# Editing a minibinder against a DUF3127 protein

The target is a DUF3127 domain-containing protein from Prevotellaceae.

Target sequence: MIHIEGPIIKILPEKSGISQSGREWRERDVVIEHVTSLQYPKNIVVTFRGAQVDVVNQLGNGDAVGCDISIDTREWQGRWFNAVTGYNLMKLK

Starting binder: GKYEISDQKPFFDKDRDVYLVGIKDKKTGEPLANFAIVTVDKNGNPLDVRIASEKEVHDAMFSEPSKQLPSLPENVRKAAEEFLQ

This is the structural model for those sequences.
Amino acid sequence: MIHIEGPIIKILPEKSGISQSGREWRERDVVIEHVTSLQYPKNIVVTFRGAQVDVVNQLGNGDAVGCDISIDTREWQGRWFNAVTGYNLMKLK
Amino acid sequence: GKYEISDQKPFFDKDRDVYLVGIKDKKTGEPLANFAIVTVDKNGNPLDVRIASEKEVHDAMFSEPSKQLPSLPENVRKAAEEFLQ
């Protein structure tokens, strides 16, 4: 996993549901400025799932956070898709 | 219809109870950027078929339990084919 840190730019609405089998699922996307630069800031969208959503729900825009990310890539019909999943989310001082 | 099911392996997302089904242009054979999406009930019976948005595709493809399957169940395949007629 890759460690990133930075301020939260935006917290997107929580997504959730109950599958037909009765399994509950939750996820919430957070935009983090993981490269802080006055000229060339870089943002990344990170998806937090399950219990990590409870941690996200205690945070707000502008909070400095740290987390570990896993990047998953899948190919389909010659197209390449990336998804970023976050773990170990914590507010920094 | 303009579209038909491609021969690409589908995805199944058991959190959302959906199959992602590849489609291609019937005339040119070119795969499309879009997918068909088939919602199923707890017994695997199709409930709804539509063209998925890119967001729906991404969400279902990368859900935690999402799996790529070797092929579609026959009833799901037929529902998607009927939709694409």

Every structure and binding change here is computed, not measured.

## Round 1: K9P+K42E+M61L

Binder Lys9 makes a backbone hydrogen bond to target Trp76, Lys42 grazes target Gln20, and Met61 lies against target Arg74, Trp76 and Phe81. Would this variant be preferred over the starting binder?

Prediction: No, the start binds far better and remains the working design.

No reliable pose emerges. Proline, which lacks a backbone NH, may disrupt the loop beside target Trp76.

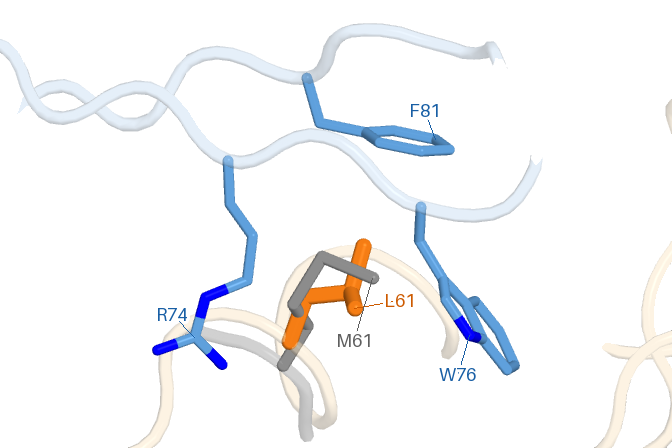
M61L beside target Arg74, Trp76 and Phe81, with the old side chain gray, the new orange and target residues blue. Throughout, dashed lines are the polar contacts of just the one model drawn; the discussion ignores those that don't recur across predictions.

## Round 2: Q8S+H58S+S63D

Binder Gln8 touches target Trp76 and Gln77, His58 hydrogen-bonds to target Asn82's backbone, and Ser63 brushes target Arg49. Would these swaps improve our hit?

Prediction: No, a large setback.

The binder cannot be placed confidently. The smaller serines may leave gaps at the interface.

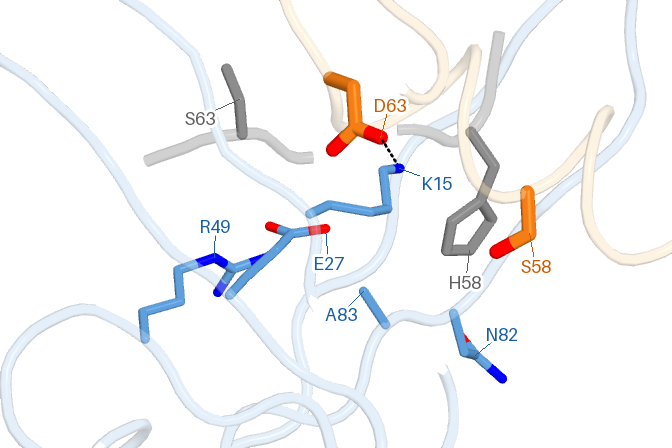
H58S+S63D with target Lys15, Glu27, Arg49, Asn82 and Ala83.

## Round 3: K14E+M61L+P65N

Binder Lys14 grazes target Ser19 and Arg23, Met61 meets target Arg74, Trp76 and Phe81, and Pro65 has no lasting partner. True or false: the edited binder no longer binds as well?

Prediction: False; it binds better and becomes the working design.

Glu14 hydrogen-bonds to target Ser21, Leu61 keeps both aromatic contacts, and Asn65 touches target Arg23. Near that arginine, glutamate plausibly fits better than lysine, though no edit is isolated.

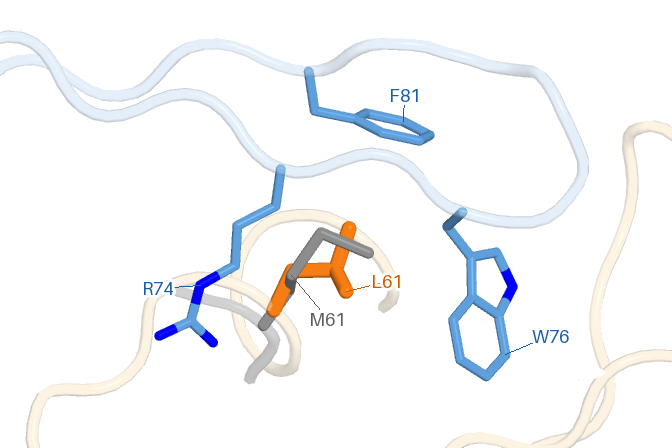
M61L with target Arg74, Trp76 and Phe81.

## Round 4: D15N+N34T+S66M

Binder Asp15 rests on target Trp25, Asn34 lacks a consistent contact, and Ser66 skims target Arg74. Is this variant predicted to be an improvement?

Prediction: Yes, an improvement, and all three edits carry forward.

Asn15 retains the tryptophan contact, Thr34 adds a backbone hydrogen bond to target Trp76, and Met66 finds no regular partner. The added bond may help offset lost contacts with target Gln77.

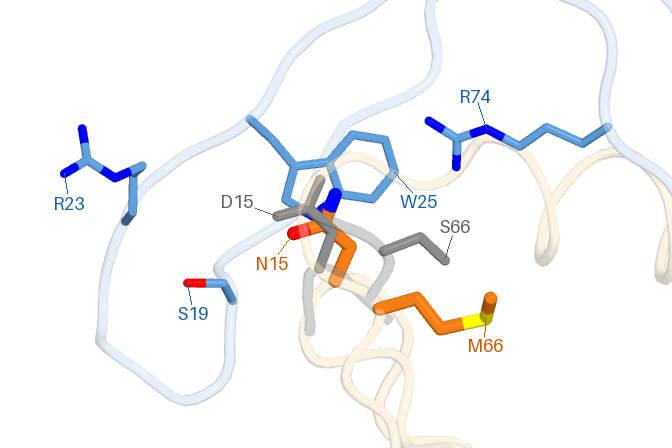
D15N+S66M with target Ser19, Arg23, Trp25 and Arg74.

## Round 5: E54V+H58Y+F62L

On the binder's helix, Glu54 forms a salt bridge with target Arg79, while His58 and Phe62 both contact target Phe81, Asn82 and Ala83. Would this variant be preferred?

Prediction: No, the working design binds far better.

There is no dependable pose. Removing a charge pair while reshaping two packed side chains probably unseats the helix.

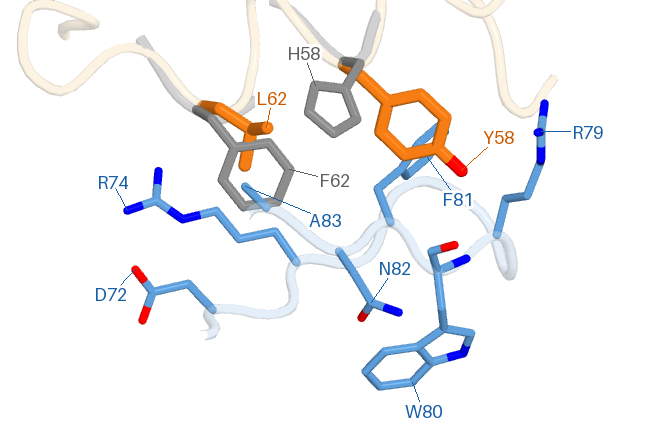
H58Y+F62L, overlaid on the earlier pose, with target Arg74, Phe81, Asn82 and Ala83.

## Round 6: F62W

Binder Phe62 spans two target strands, covering Asp72 to Arg74 and Phe81 to Ala83. Would swapping in tryptophan improve our hit?

Prediction: No, a severe setback.

This edit alone leaves the binder's placement uncertain, suggesting that the larger ring does not fit the site.

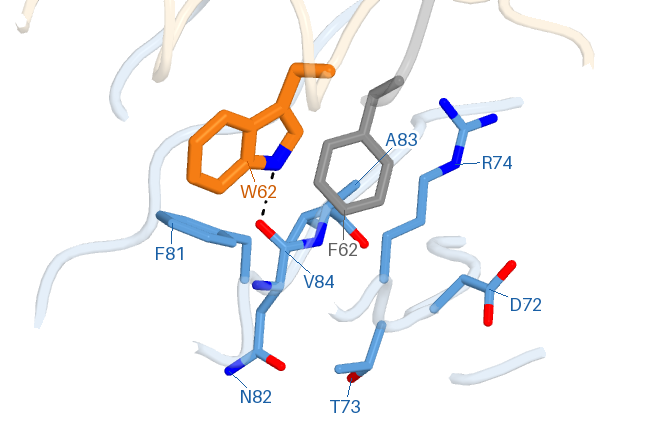
F62W with target Asp72 to Arg74 and Phe81 to Val84.

## Round 7: F35G

Phe35, in a binder loop, leans on target Trp76. True or false: with glycine here, the binder no longer binds as well?

Prediction: False; it binds better, and the edit stays.

Gly35 hardly reaches the tryptophan, but binder Leu20 now packs against it, and binder Ser6 and Gln8 regain hydrogen bonds to target Gln77. Removing the ring may let these neighbors settle closer.

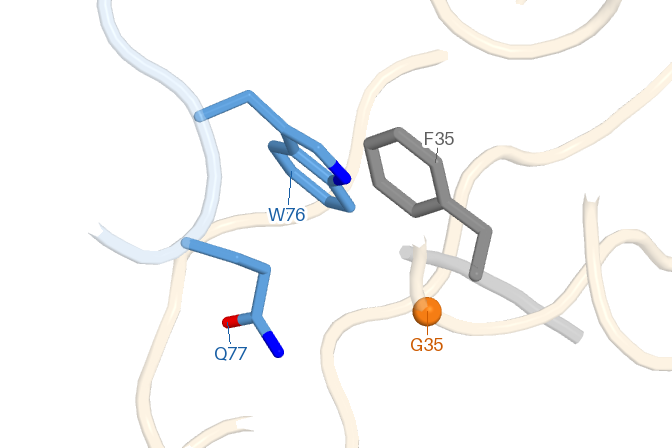
F35G with target Trp76 and Gln77.

## Round 8: I23L+T34I+K42N

Binder Ile23 and Thr34 make backbone hydrogen bonds to target Gln77 and Trp76, respectively, and Lys42 grazes target Gln20. Is this variant expected to be an improvement?

Prediction: No, a big step backward.

Leu23 keeps its bond and Asn42 touches target Ser21. Ile34 loses its bond and several contacts with target Gln20 disappear, both plausible costs.

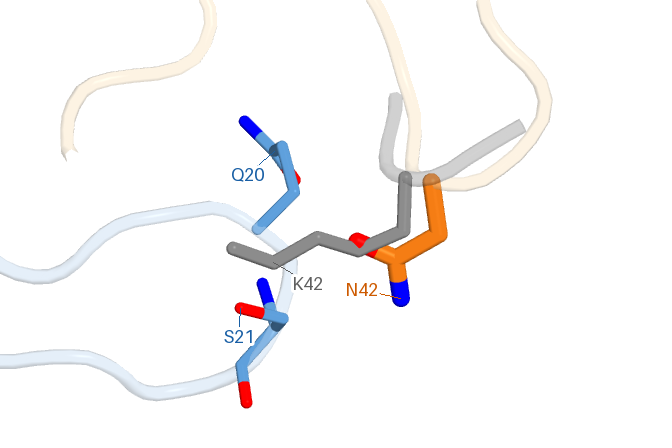
K42N with target Gln20 and Ser21, the old binder overlaid on the new pose.

## Round 9: N15D

Binder Asn15 lies against target Trp25 and makes a backbone hydrogen bond to it. Would aspartate be preferred?

Prediction: No, the working design binds better.

Asp15 keeps both interactions, so contacts do not explain the drop. The side chains are similar in shape, suggesting that negative charge is the drawback.

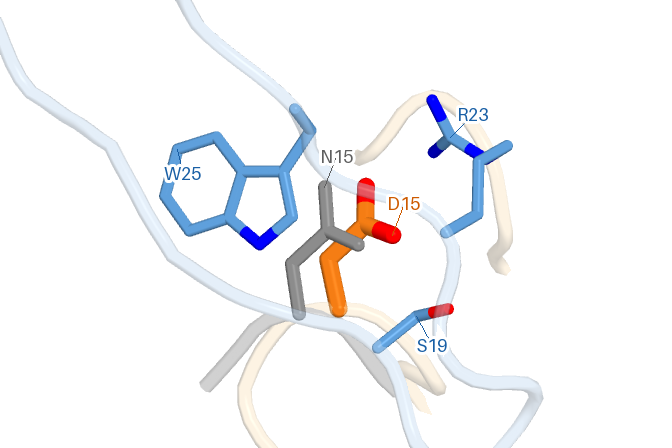
N15D with target Ser19, Arg23 and Trp25.

## Round 10: E14Q+K42L+L61Y

Binder Glu14 now pairs with target Arg23's charge and Gln20's backbone. Binder Lys42 skims that glutamine, and Leu61 sits against target Arg74, Trp76 and Phe81. Would these swaps improve our hit?

Prediction: No, a major setback.

Gln14 loses both pairings, and Tyr61 trades target Phe81 for Glu75. These losses probably outweigh Leu42's new hold on target Gln20.

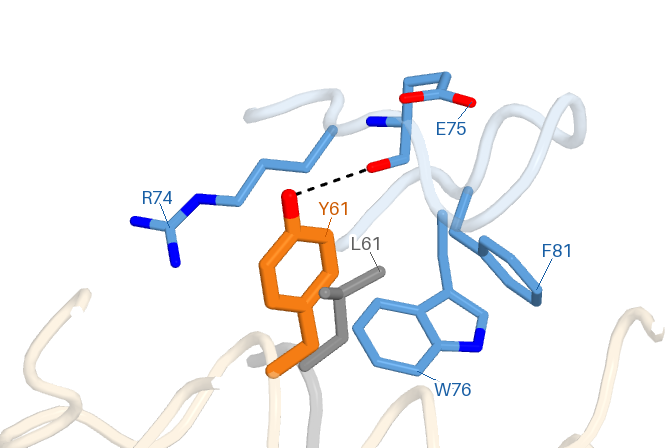
L61Y with target Arg74, Glu75, Trp76 and Phe81.

## Round 11: F11V+L20R+G22T

Binder strand residues Phe11 and Leu20 press against target Trp76, which binder Gly22 only brushes. True or false: this variant no longer binds as well?

Prediction: True, it binds much less well.

Val11 loses the tryptophan, while Arg20 and Thr22 touch it. Two hydrogen bonds to target Gln77 vanish, perhaps through crowding.

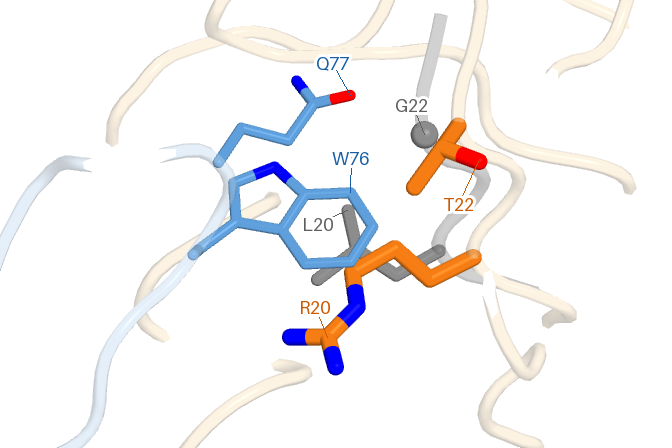
L20R+G22T with target Trp76 and Gln77.

## Round 12: N15D+L20A+L32P

Binder Asn15, Leu20 and Leu32 contact target Trp25, Trp76 and Gln77, respectively. Is this variant predicted to be an improvement?

Prediction: No, a step backward.

All three keep their partners while hydrogen bonds shuffle elsewhere. Asp15, unfavorable alone, probably contributes.

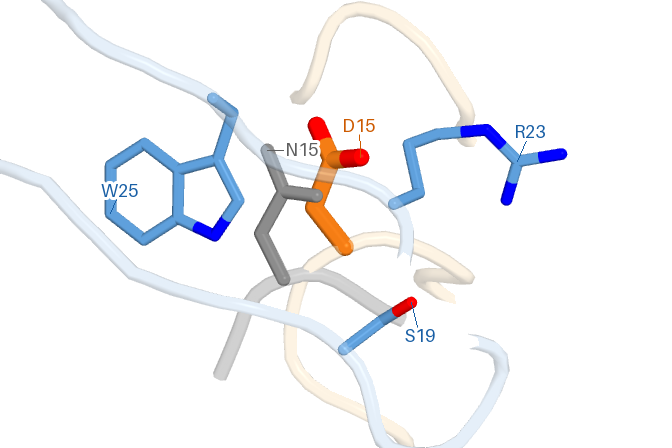
N15D with target Ser19, Arg23 and Trp25.

## Round 13: N15V+L20I+F62T

Binder Asn15 and Leu20 touch target Trp25 and Trp76, respectively, and Phe62 bridges two target strands. Would this variant be preferred?

Prediction: No, the working design binds far better.

No convincing pose appears. Threonine probably cannot replace the broad phenyl ring, though the other edits may matter too.

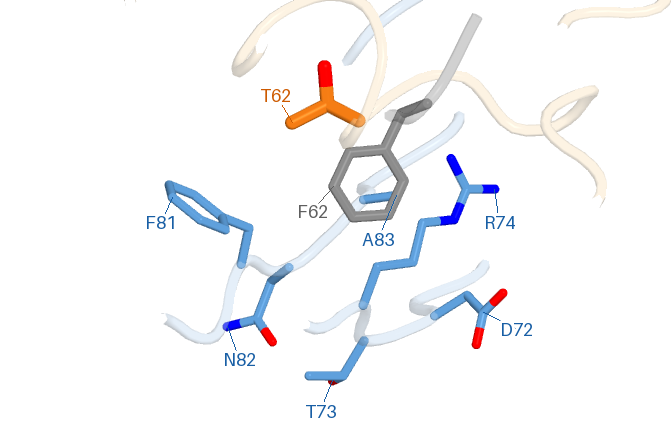
F62T with target Asp72 to Arg74 and Phe81 to Ala83.

## Round 14: F11A+L20V+F62Q

Binder Phe11 and Leu20 meet target Trp76, and Phe62 covers the patch around target Phe81. Would these swaps improve our hit?

Prediction: No, a setback.

Val20 keeps its contact, but Ala11 does not. Gln62 retains a backbone hydrogen bond to target Arg49 yet packs against only target Phe81 and Ala83. Reduced packing is the likely cost.

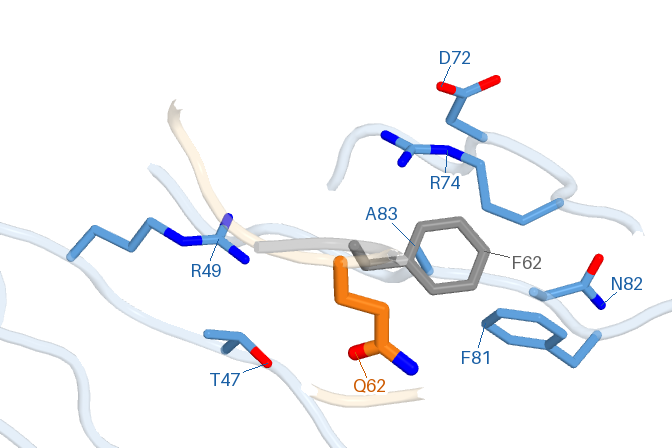
F62Q with target Arg49, Asp72, Arg74, Phe81 and Ala83.

## Round 15: V21A+D59E+F62A

Binder Val21 grazes target Trp76, Asp59 forms a salt bridge with target Lys15, and Phe62 lies across the target strands. True or false: this variant no longer binds as well?

Prediction: True, it binds far less well.

Ala21 changes little, but Glu59 loses the bridge despite keeping its charge, and Ala62 scarcely reaches the target. The helix seems to lose two anchors.

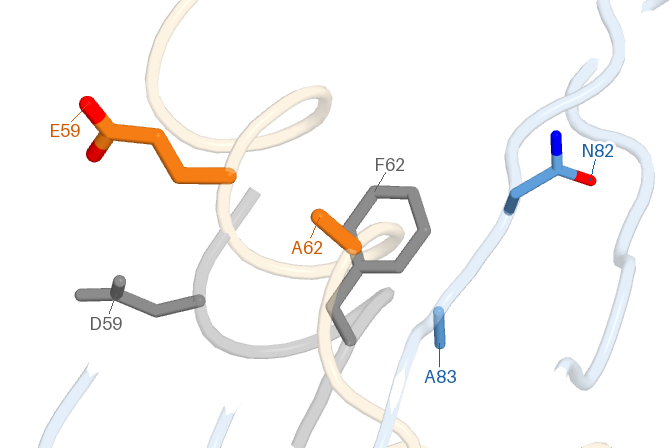
D59E+F62A with target Asn82 and Ala83, the old binder overlaid on the new pose.

## Round 16: N15Y+A33D+V57L

Binder Asn15 touches target Trp25, Ala33 meets target Arg79, and Val57 rests against target Trp76 and Phe81. Is this variant expected to be an improvement?

Prediction: No, a large step backward.

Those contacts survive, Tyr15 reaches target Ser19, and Asp33 adds a backbone hydrogen bond to target Arg79. Binder Glu14 stops packing against target Gln20, but that hardly explains the drop.

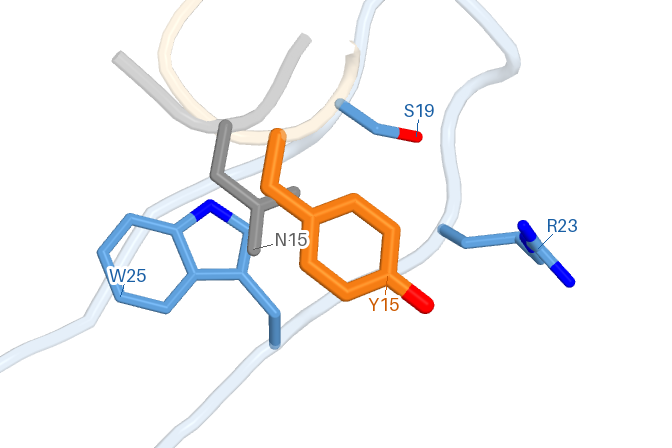
N15Y with target Ser19, Arg23 and Trp25.

## Round 17: L20Y+P31Q+K42Y

Binder Leu20 contacts target Trp76, Pro31 touches target Gln77, and Lys42 brushes target Gln20. Would this variant be preferred?

Prediction: No, the working design binds better.

Gln31 adds a backbone hydrogen bond to target Arg79, and Tyr42 stays marginal. Binder Tyr20 and Leu61 both lose packing against target Trp76, which may matter more.

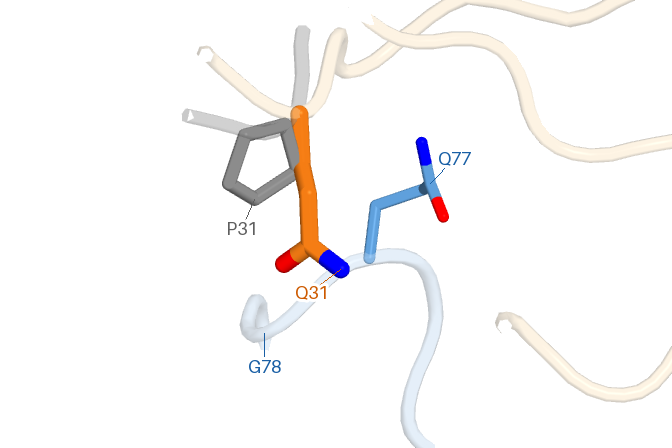
P31Q with target Gln77 and Gly78.

## Round 18: F12S+V21I+H58L

Binder Phe12 rests on target Gln20, and Val21 skims target Trp76. Binder His58 touches target Phe81 and Ala83 and hydrogen-bonds to target Asn82's backbone. Would these swaps improve our hit?

Prediction: No, a large setback.

Ser12 loses contact, Ile21 changes little, and Leu58 keeps only target Phe81. Leucine's side chain cannot hydrogen-bond, which is probably part of the cost.

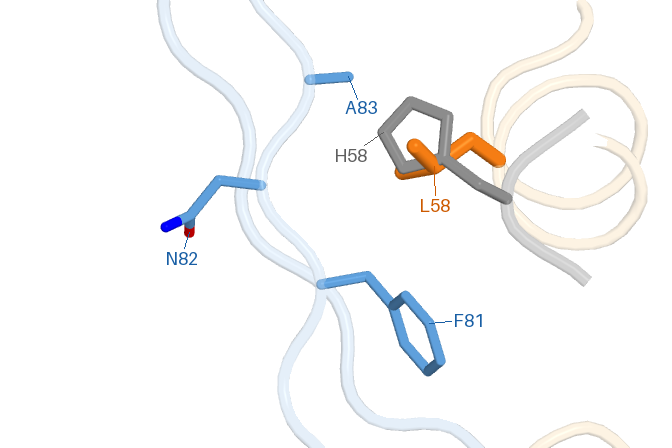
H58L with target Phe81, Asn82 and Ala83.

## The final design: K14E+D15N+N34T+F35G+M61L+P65N+S66M

The best design combines rounds 3, 4 and 7. It has a confidently modelled interface and is predicted to bind far better than the start.

Final binder: GKYEISDQKPFFDENRDVYLVGIKDKKTGEPLATGAIVTVDKNGNPLDVRIASEKEVHDALFSENMKQLPSLPENVRKAAEEFLQ

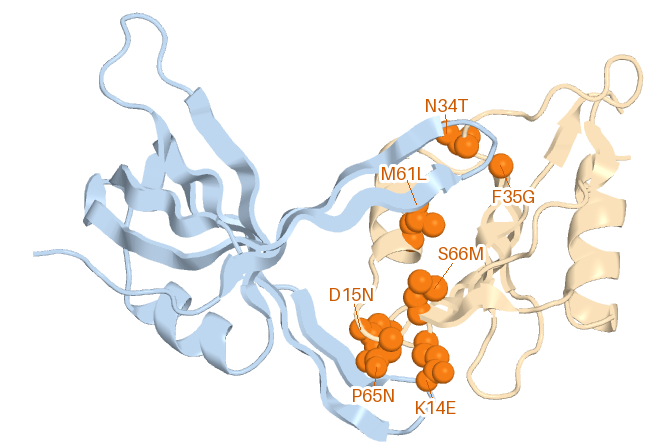
The final complex, with the target pale blue, the binder pale orange and side chains changed from the start as orange spheres.

## What this target wants from a binder

The predictions favor a closely fitted helix over the target strands around Phe81. That means phenylalanine at binder position 62, histidine at 58 for packing and a hydrogen bond, and moderate aliphatic side chains at 57 and 61. Binder Glu54 and Asp59 supply salt bridges to target Arg79 and Lys15. Every variant replacing Phe62 fares worse, although only tryptophan is tested alone.

Around target Trp76 and Gln77, they favor hydrophobic packing from binder Phe11 and Leu20, backbone hydrogen bonds from positions 23, 32 and 34, and glycine over phenylalanine at 35. Near target Gln20, Arg23 and Trp25, they favor binder Phe12, an acidic Glu14 and a neutral Asn15.

The clearest things to avoid are tryptophan at 62 and aspartate at 15. Combined edits also argue, less directly, against replacing His58, shrinking Phe11, or putting bulky side chains at 20 and 61.